# Side-chain swaps in a minibinder against a SAV-6107-like HEPN domain-containing protein

The target was a SAV-6107-like HEPN domain-containing protein from Actinomycetes.

Target sequence: MPDSASLHEALDRLAADATALRQRLRRTPVDGVQVMTARITEAQALAAAALRLFLDLERVPPRDQAHLLRLDHLARTAKAAQDASAELTAALARAVENERRRRDATTSPPVLLRPTPQQFVASAADLLDGLLSPLREQPRPTDAPVPPAR

Starting binder: NEEDSSYISEIWELFFEYRRVARESDGSDESRRRKAELLREFEEVAARAVAAGVLTDDEAREIRAQMLFGA

Predicted structure:
Amino acid sequence: MPDSASLHEALDRLAADATALRQRLRRTPVDGVQVMTARITEAQALAAAALRLFLDLERVPPRDQAHLLRLDHLARTAKAAQDASAELTAALARAVENERRRRDATTSPPVLLRPTPQQFVASAADLLDGLLSPLREQPRPTDAPVPPAR
Amino acid sequence: NEEDSSYISEIWELFFEYRRVARESDGSDESRRRKAELLREFEEVAARAVAAGVLTDDEAREIRAQMLFGA
Repeated sequence: MPDSASLHEALDRLAADATALRQRLRRTPVDGVQVMTARITEAQALAAAALRLFLDLERVPPRDQAHLLRLDHLARTAKAAQDASAELTAALARAVENERRRRDATTSPPVLLRPTPQQFVASAADLLDGLLSPLREQPRPTDAPVPPAR
Repeated sequence: NEEDSSYISEIWELFFEYRRVARESDGSDESRRRKAELLREFEEVAARAVAAGVLTDDEAREIRAQMLFGA
């Protein structure tokens, strides 16, 4: 019957999902294979959601500048989520390699001069930072105080 | 020591900066120049780290390969 999800609601959910994932990456230790694979899956779901919205929006005919900017933002969101998924996969690969080296114990645990899994996770979170500005609104003016409204 | 930690920190800053620029590259001359600039900076810091005994040559080559291949 009615198309229940409006474009506004779907875009808000996408932004909220991106924000939630970024916060999980920054605030919660991403240790262990199960947690890392969950974060990878979440990033992949984010990319899929952005692409689905892109396709839904592309079906709507008029193509003014605002419409094209929205399509561009959705494509960039999908790309950023895919890139974040790739960084999280690198974190997983590093964690597995570290566990393998610990168990195989050559002469000593290597002092690894390589990025830690947490550095790859931080990189994934940084890639998601750029999504919020294009999806939501212009940056707030930094010089003007925002008076509280009741 | 703190000097060794400084080399390693700068190497990782360049490593992740290169990866980000490579991912955002649009193929423009500016983008290609920025990547080349970061690679030269990485090689300079890595060479100093090798000379200081912080990295081996093999370690520096591995990091460089991961930086270029993972981009």

All structures and all effects of sequence changes described here were predicted by computation, not measured.

## F16G

Carrying F16G, the binder was predicted to interact far more weakly than the starting design, the first running best. Phe16, in the binder's first helix, had packed against the target's Pro115, Gln119, Phe120 and Ser123. The mutant could not be placed reliably, probably because glycine emptied this site and also tends to destabilize helices.

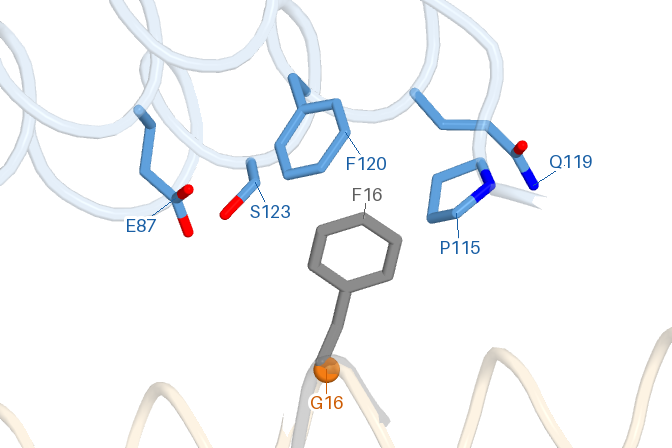
F16G overlaid on the earlier pose near target Pro115, Gln119, Phe120 and Ser123, with the old side chain gray, the new one orange and target residues blue. In every panel, a dashed line is a polar contact in that particular model; the description keeps to bonds found in a majority of the models.

## F16Y/E59I

Following F16Y/E59I, the modelled complex was much less stable. Its arrangement became uncertain. Binder Glu59, in the third helix, had only grazed target Leu113, so suspicion fell on position 16, where tyrosine's hydroxyl may have crowded a snug site. The paired swaps left this unproven.

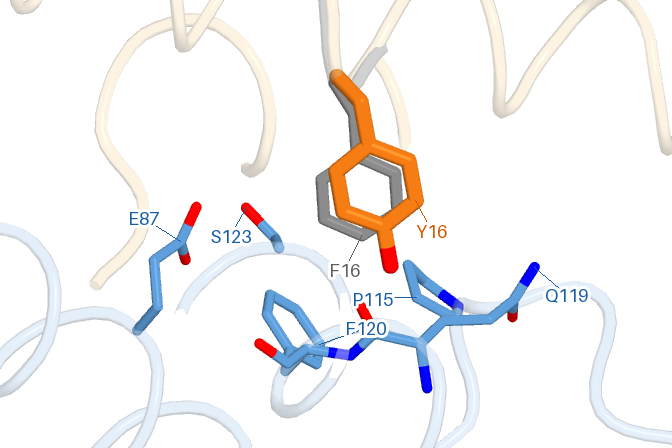
F16Y overlaid on the earlier pose near target Pro115, Gln119, Phe120 and Ser123.

## E59A/I63V

The predicted effect of E59A/I63V on binding, judged against the running best, was roughly neutral. Both third-helix positions had brushed target Leu113. Ala59 lost that contact while Val63 settled against the leucine, so small changes may have cancelled. Neither swap was kept.

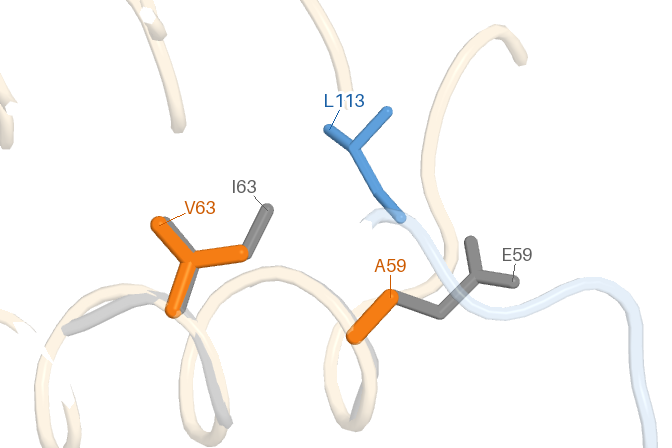
E59A/I63V near target Leu113, with the old binder overlaid on the new pose.

## R19V

When R19V was introduced, the prediction was for much looser binding. Arg19, in the binder's first helix, had formed a salt bridge with target Glu87. Short, uncharged valine could not replace that pairing, which plausibly explains why no dependable binding arrangement emerged.

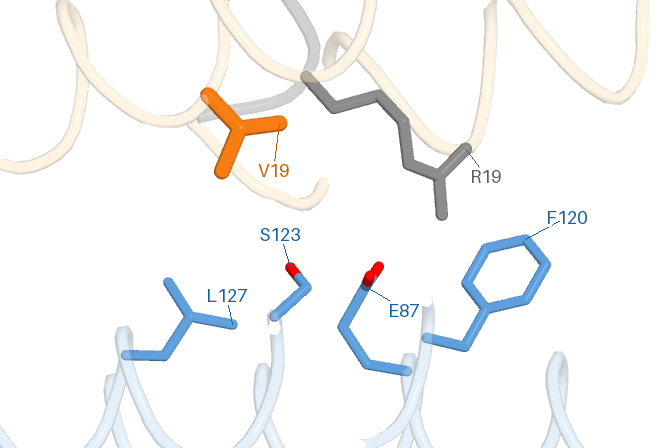
R19V beside target Glu87, Phe120, Ser123 and Leu127.

## V54F/Q66T

For V54F/Q66T, the computed result was essentially no change from the running best. Binder loop position 54 made no lasting target contact as valine or phenylalanine. In the third helix, threonine gave up Gln66's faint contacts with target Arg114 and Pro115, apparently at little cost. The pair was set aside.

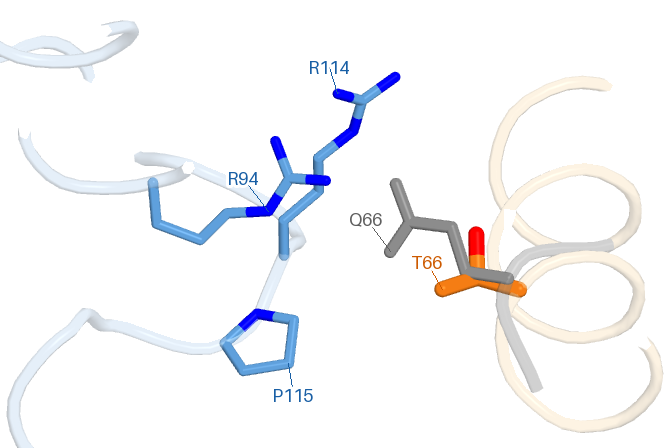
Q66T near target Arg94, Arg114 and Pro115.

## V54M

Carrying V54M, the binder formed a predicted interaction that about matched the running best's. Methionine is longer and more flexible than valine, but it too found no consistent partner on the target and was not retained.

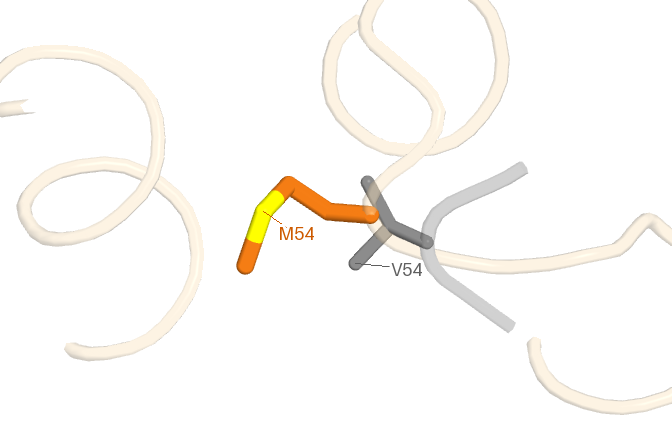
V54M, with no target residue close enough to be drawn.

## V54I

Following V54I, the modelled complex was about equally stable. Isoleucine also stayed clear of the target, suggesting that this loop position lay outside the interface. The starting design remained the running best.

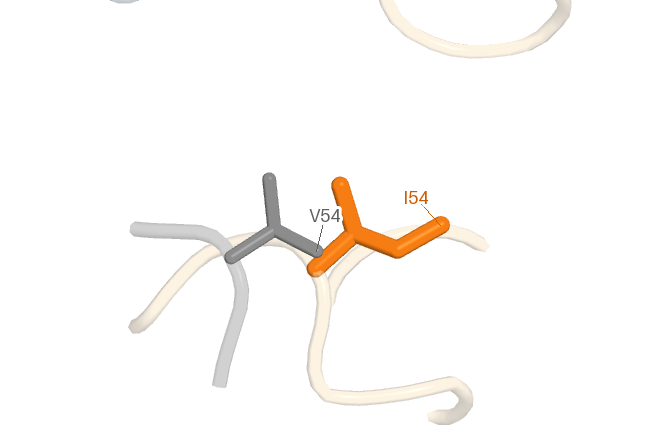
V54I, with no target residue near enough to show.

## E24R/E59Q

The effect of E24R/E59Q on predicted binding was an improvement. In the binder's first helix, Glu24 had lacked a regular partner, whereas Arg24 lightly touched target Asp126, Leu127 and Gly130. Binder Gln59 grazed target Val111 as well as Leu113. A positive charge near the target's aspartate may have helped, but this mutant could not separate the swaps. Both entered the running best.

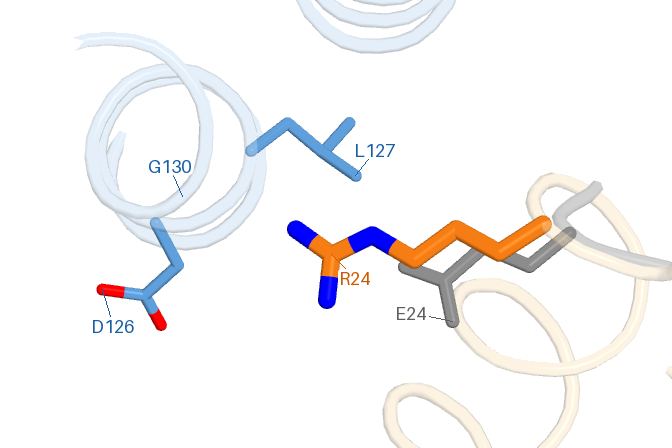
E24R beside target Asp126, Leu127 and Gly130.

## F15M

With F15M introduced, binding was expected to loosen. Both Phe15 and its replacement in the binder's first helix lay against target Pro115, so the contacts did not explain the decline. A flat aromatic ring may simply suit proline better than a flexible chain does. Phe15 stayed.

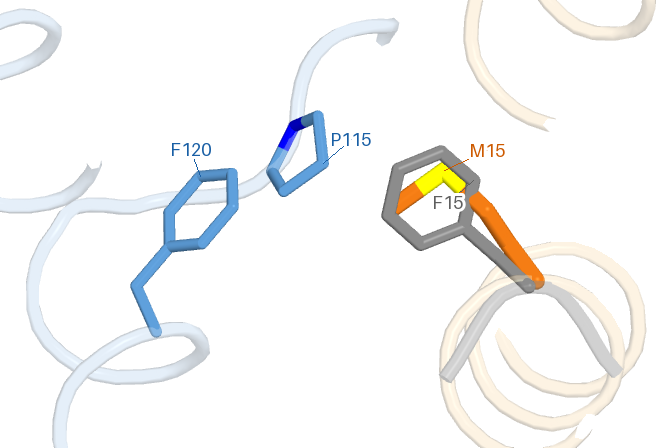
F15M beside target Pro115 and Phe120.

## R20E/Q66E

For R20E/Q66E, the prediction was a large regression from the running best. The mutant had no trustworthy placement on the target. Binder Arg20, in the first helix, had rested on target Leu127, while binder Gln66 had no persistent contact. Glutamate at 20 may have lost that packing and repelled nearby target Asp126, although either swap could have contributed.

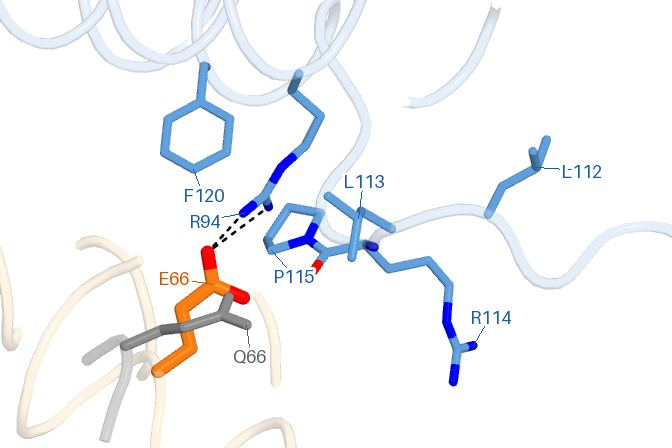
Q66E near target Arg94, Arg114 and Pro115.

## R23Q/E62V

Carrying R23Q/E62V, the binder was predicted to interact far more weakly than the running best. Arg23, in its first helix, had made a backbone hydrogen bond to target Lys79, packed against Asp83 and Glu87, and formed a salt bridge with Glu87. Binder Glu62, in the third helix, had no stable partner. Lost bulk and charge at 23 seemed the likelier cause, but the swaps were paired and the resulting structure too uncertain to tell.

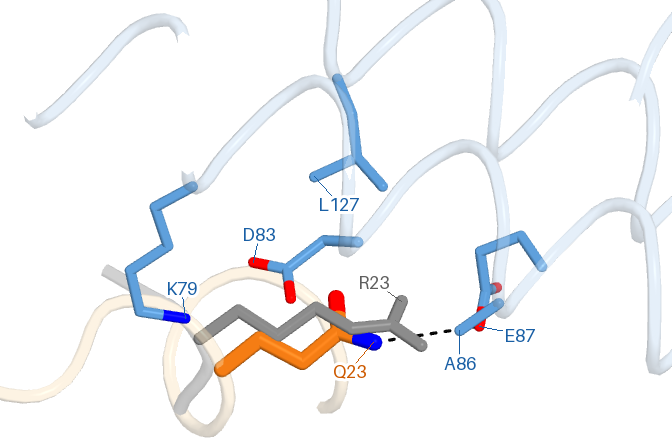
R23Q beside target Lys79, Asp83 and Glu87.

## F15G/Q66E

Following F15G/Q66E, the computed complex was about as stable as the running best. Glycine abandoned binder Phe15's contact with target Pro115, though binder Met67 now leaned on that proline. Binder Glu66 packed against target Arg114 and formed salt bridges with it and Arg94. These gains may have offset the missing ring. Neither swap was kept, but the tolerance of Glu66 here pointed to R20E as the earlier liability.

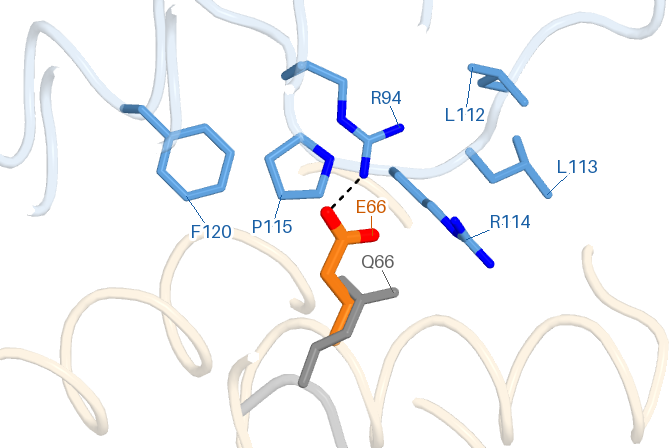
Q66E near target Arg94, Arg114 and Pro115.

## E62D

Judged against the running best, E62D improved predicted binding. Where binder Glu62 had made no sustained contact, Asp62 packed against target Leu112 and formed a salt bridge with Arg114. The charge was unchanged, so the shorter side chain probably positioned it better. This mutant became the running best.

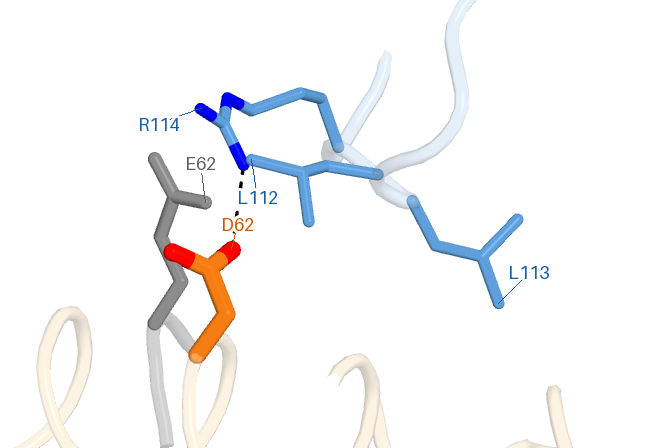
E62D beside target Leu112, Leu113 and Arg114.

## F16I

When F16I was introduced, much looser binding was predicted. No convincing complex emerged. Isoleucine is hydrophobic, but its branched shape presumably could not reproduce binder Phe16's fit among target Pro115, Gln119, Phe120 and Ser123. Together with the glycine and tyrosine mutants, this suggested a site selective for shape.

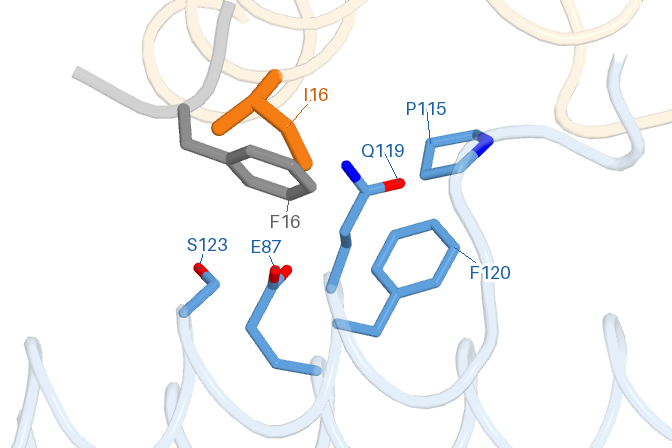
F16I beside target Pro115, Gln119, Phe120 and Ser123.

## Q59E

For the reversion Q59E, the modelled result was a regression from the running best. Binder Gln59 had by now formed a hydrogen bond to the backbone of target Val111, and glutamate lost it. An amide can donate a hydrogen bond whereas a carboxylate cannot, a likely reason for the difference. Gln59 was retained.

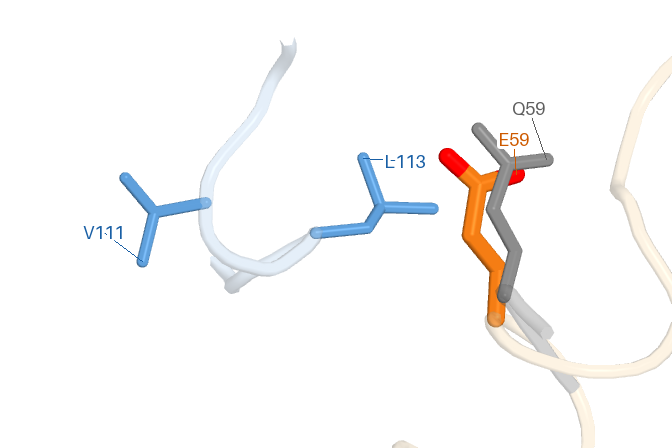
Q59E beside target Val111 and Leu113.

## R23Y

Carrying R23Y, the binder formed a stronger predicted interaction than the running best. Tyr23 preserved the backbone hydrogen bond to target Lys79 and the packing on Asp83 and Glu87, and extended to Ala86 and Leu127. Hydrogen bonds to Glu87, including its backbone, replaced the salt bridge. Binder Arg19 also gained packing on target Phe120, and binder Arg20 on target Asp126. Positive charge at 23 thus appeared dispensable when a large, hydrogen-bonding ring took its place. The swap was carried forward.

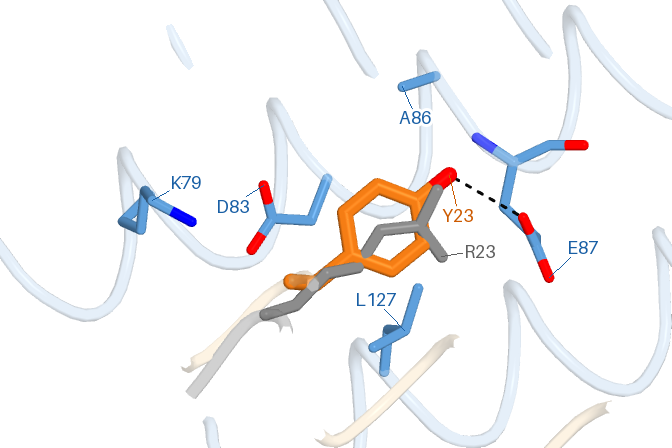
R23Y among target Lys79, Asp83, Ala86, Glu87 and Leu127.

## D62Q

Following D62Q, the modelled complex was less stable. Binder Gln62 merely skimmed target Leu113, giving up aspartate's packing on Leu112 and salt bridge with Arg114. Elsewhere, binder Arg19 left target Phe120, and binder Tyr23 lost its bond to the backbone of target Glu87. The result supported a short, acidic residue at 62, and aspartate stayed.

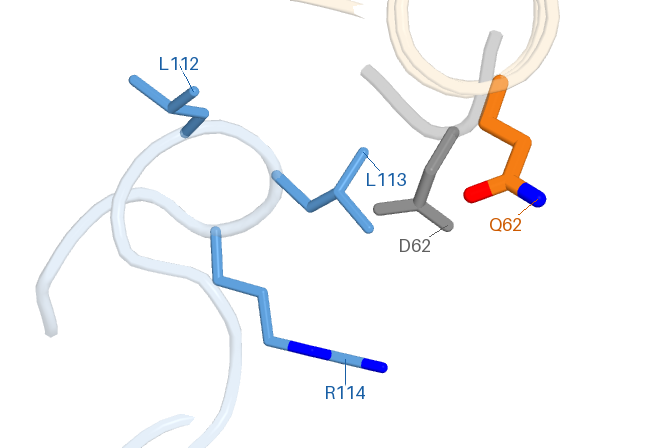
D62Q beside target Leu112, Leu113 and Arg114.

## Q66E

The effect of Q66E alone on computed binding was an improvement. Binder Gln66 had been resting against target Arg114, whereas glutamate formed salt bridges with both Arg94 and Arg114. Binder Leu55 gained packing on target Leu113, while binder Arg19, Arg20 and Asp62 lost theirs on target Phe120, Asp126 and Leu112, respectively. The charge pairing seemingly outweighed those losses, and Glu66 joined the running best.

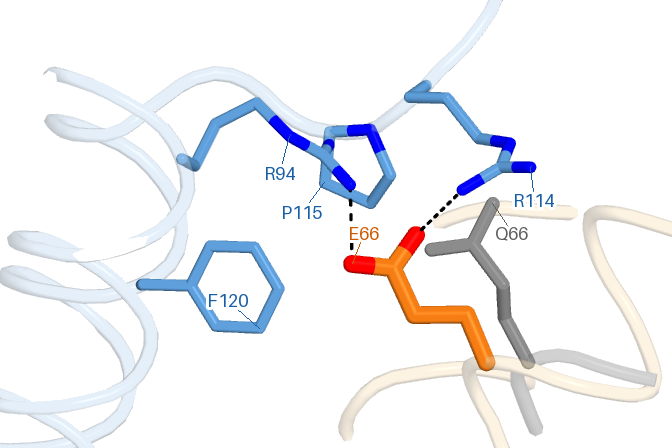
Q66E beside target Arg94 and Arg114.

## I63A

With I63A introduced, looser binding was predicted. Binder Ile63 had only brushed target Leu113 and Arg114, and alanine made no lasting contact. Since valine had been tolerated in a double mutant, some hydrophobic bulk may have been needed here, either for the interface or to support the binder's fold. Ile63 stayed.

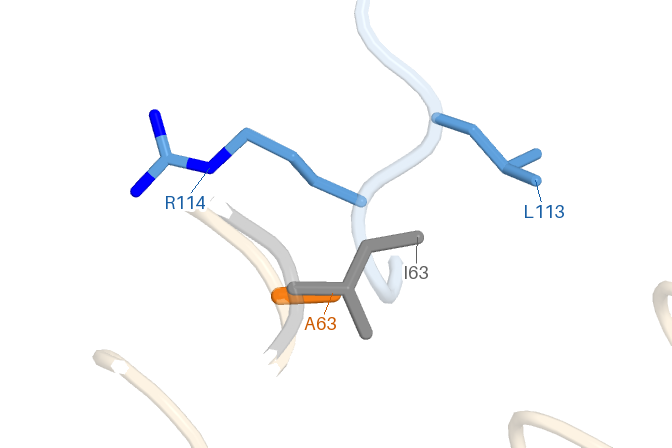
I63A beside target Leu113 and Arg114.

## The final design

The best design overall carried R23Y/E24R/E59Q/E62D/Q66E. It was predicted to bind far better than the starting design, and its interface was modelled with confidence.

Final binder: NEEDSSYISEIWELFFEYRRVAYRSDGSDESRRRKAELLREFEEVAARAVAAGVLTDDQARDIRAEMLFGA

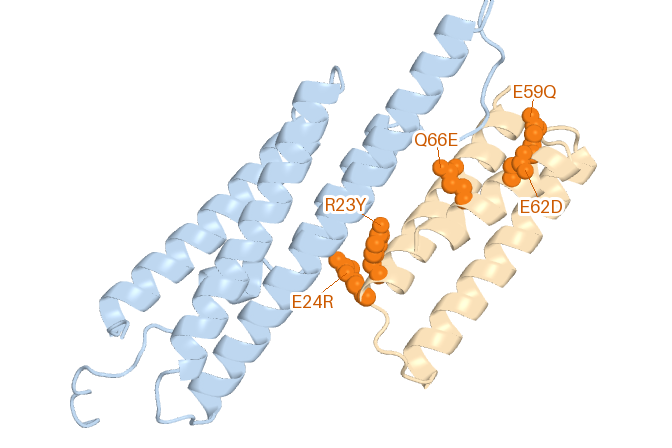
The whole final complex, with the target pale blue, the binder pale orange and side chains that differ from the start shown as orange spheres.

## What this target wants from a binder

The predictions favored a hydrophobic center on the binder's first helix. Phe16 fitted among target Pro115, Gln119, Phe120 and Ser123, and Phe15 lay against Pro115 and Phe120. Binder Ile8, Trp12 and Leu55, never varied, covered target Leu113, with Trp12 also reaching Arg114 and Pro115.

Around that center, the predictions favored complementary polar groups. Binder Arg19 and Arg20 paired with target Glu87 and Asp126, respectively, while Tyr23 supplied both packing and hydrogen bonds at target Glu87. Binder Arg24 bonded to the backbone of target Asp126, although its benefit was never isolated. On the third helix, the preferred residues were a hydrogen-bond donor, Gln59, near target Val111, and the acids Asp62 and Glu66 facing target Arg114, with Glu66 also reaching Arg94.

The predictions argued against replacing binder Phe16, putting methionine at 15, removing the charge at 19 or 62, or trimming 63 to alanine. Glutamate at 20 and glutamine at 23 were also suspect, though seen only in double mutants. Hydrophobic swaps at binder position 54 offered no predicted gain.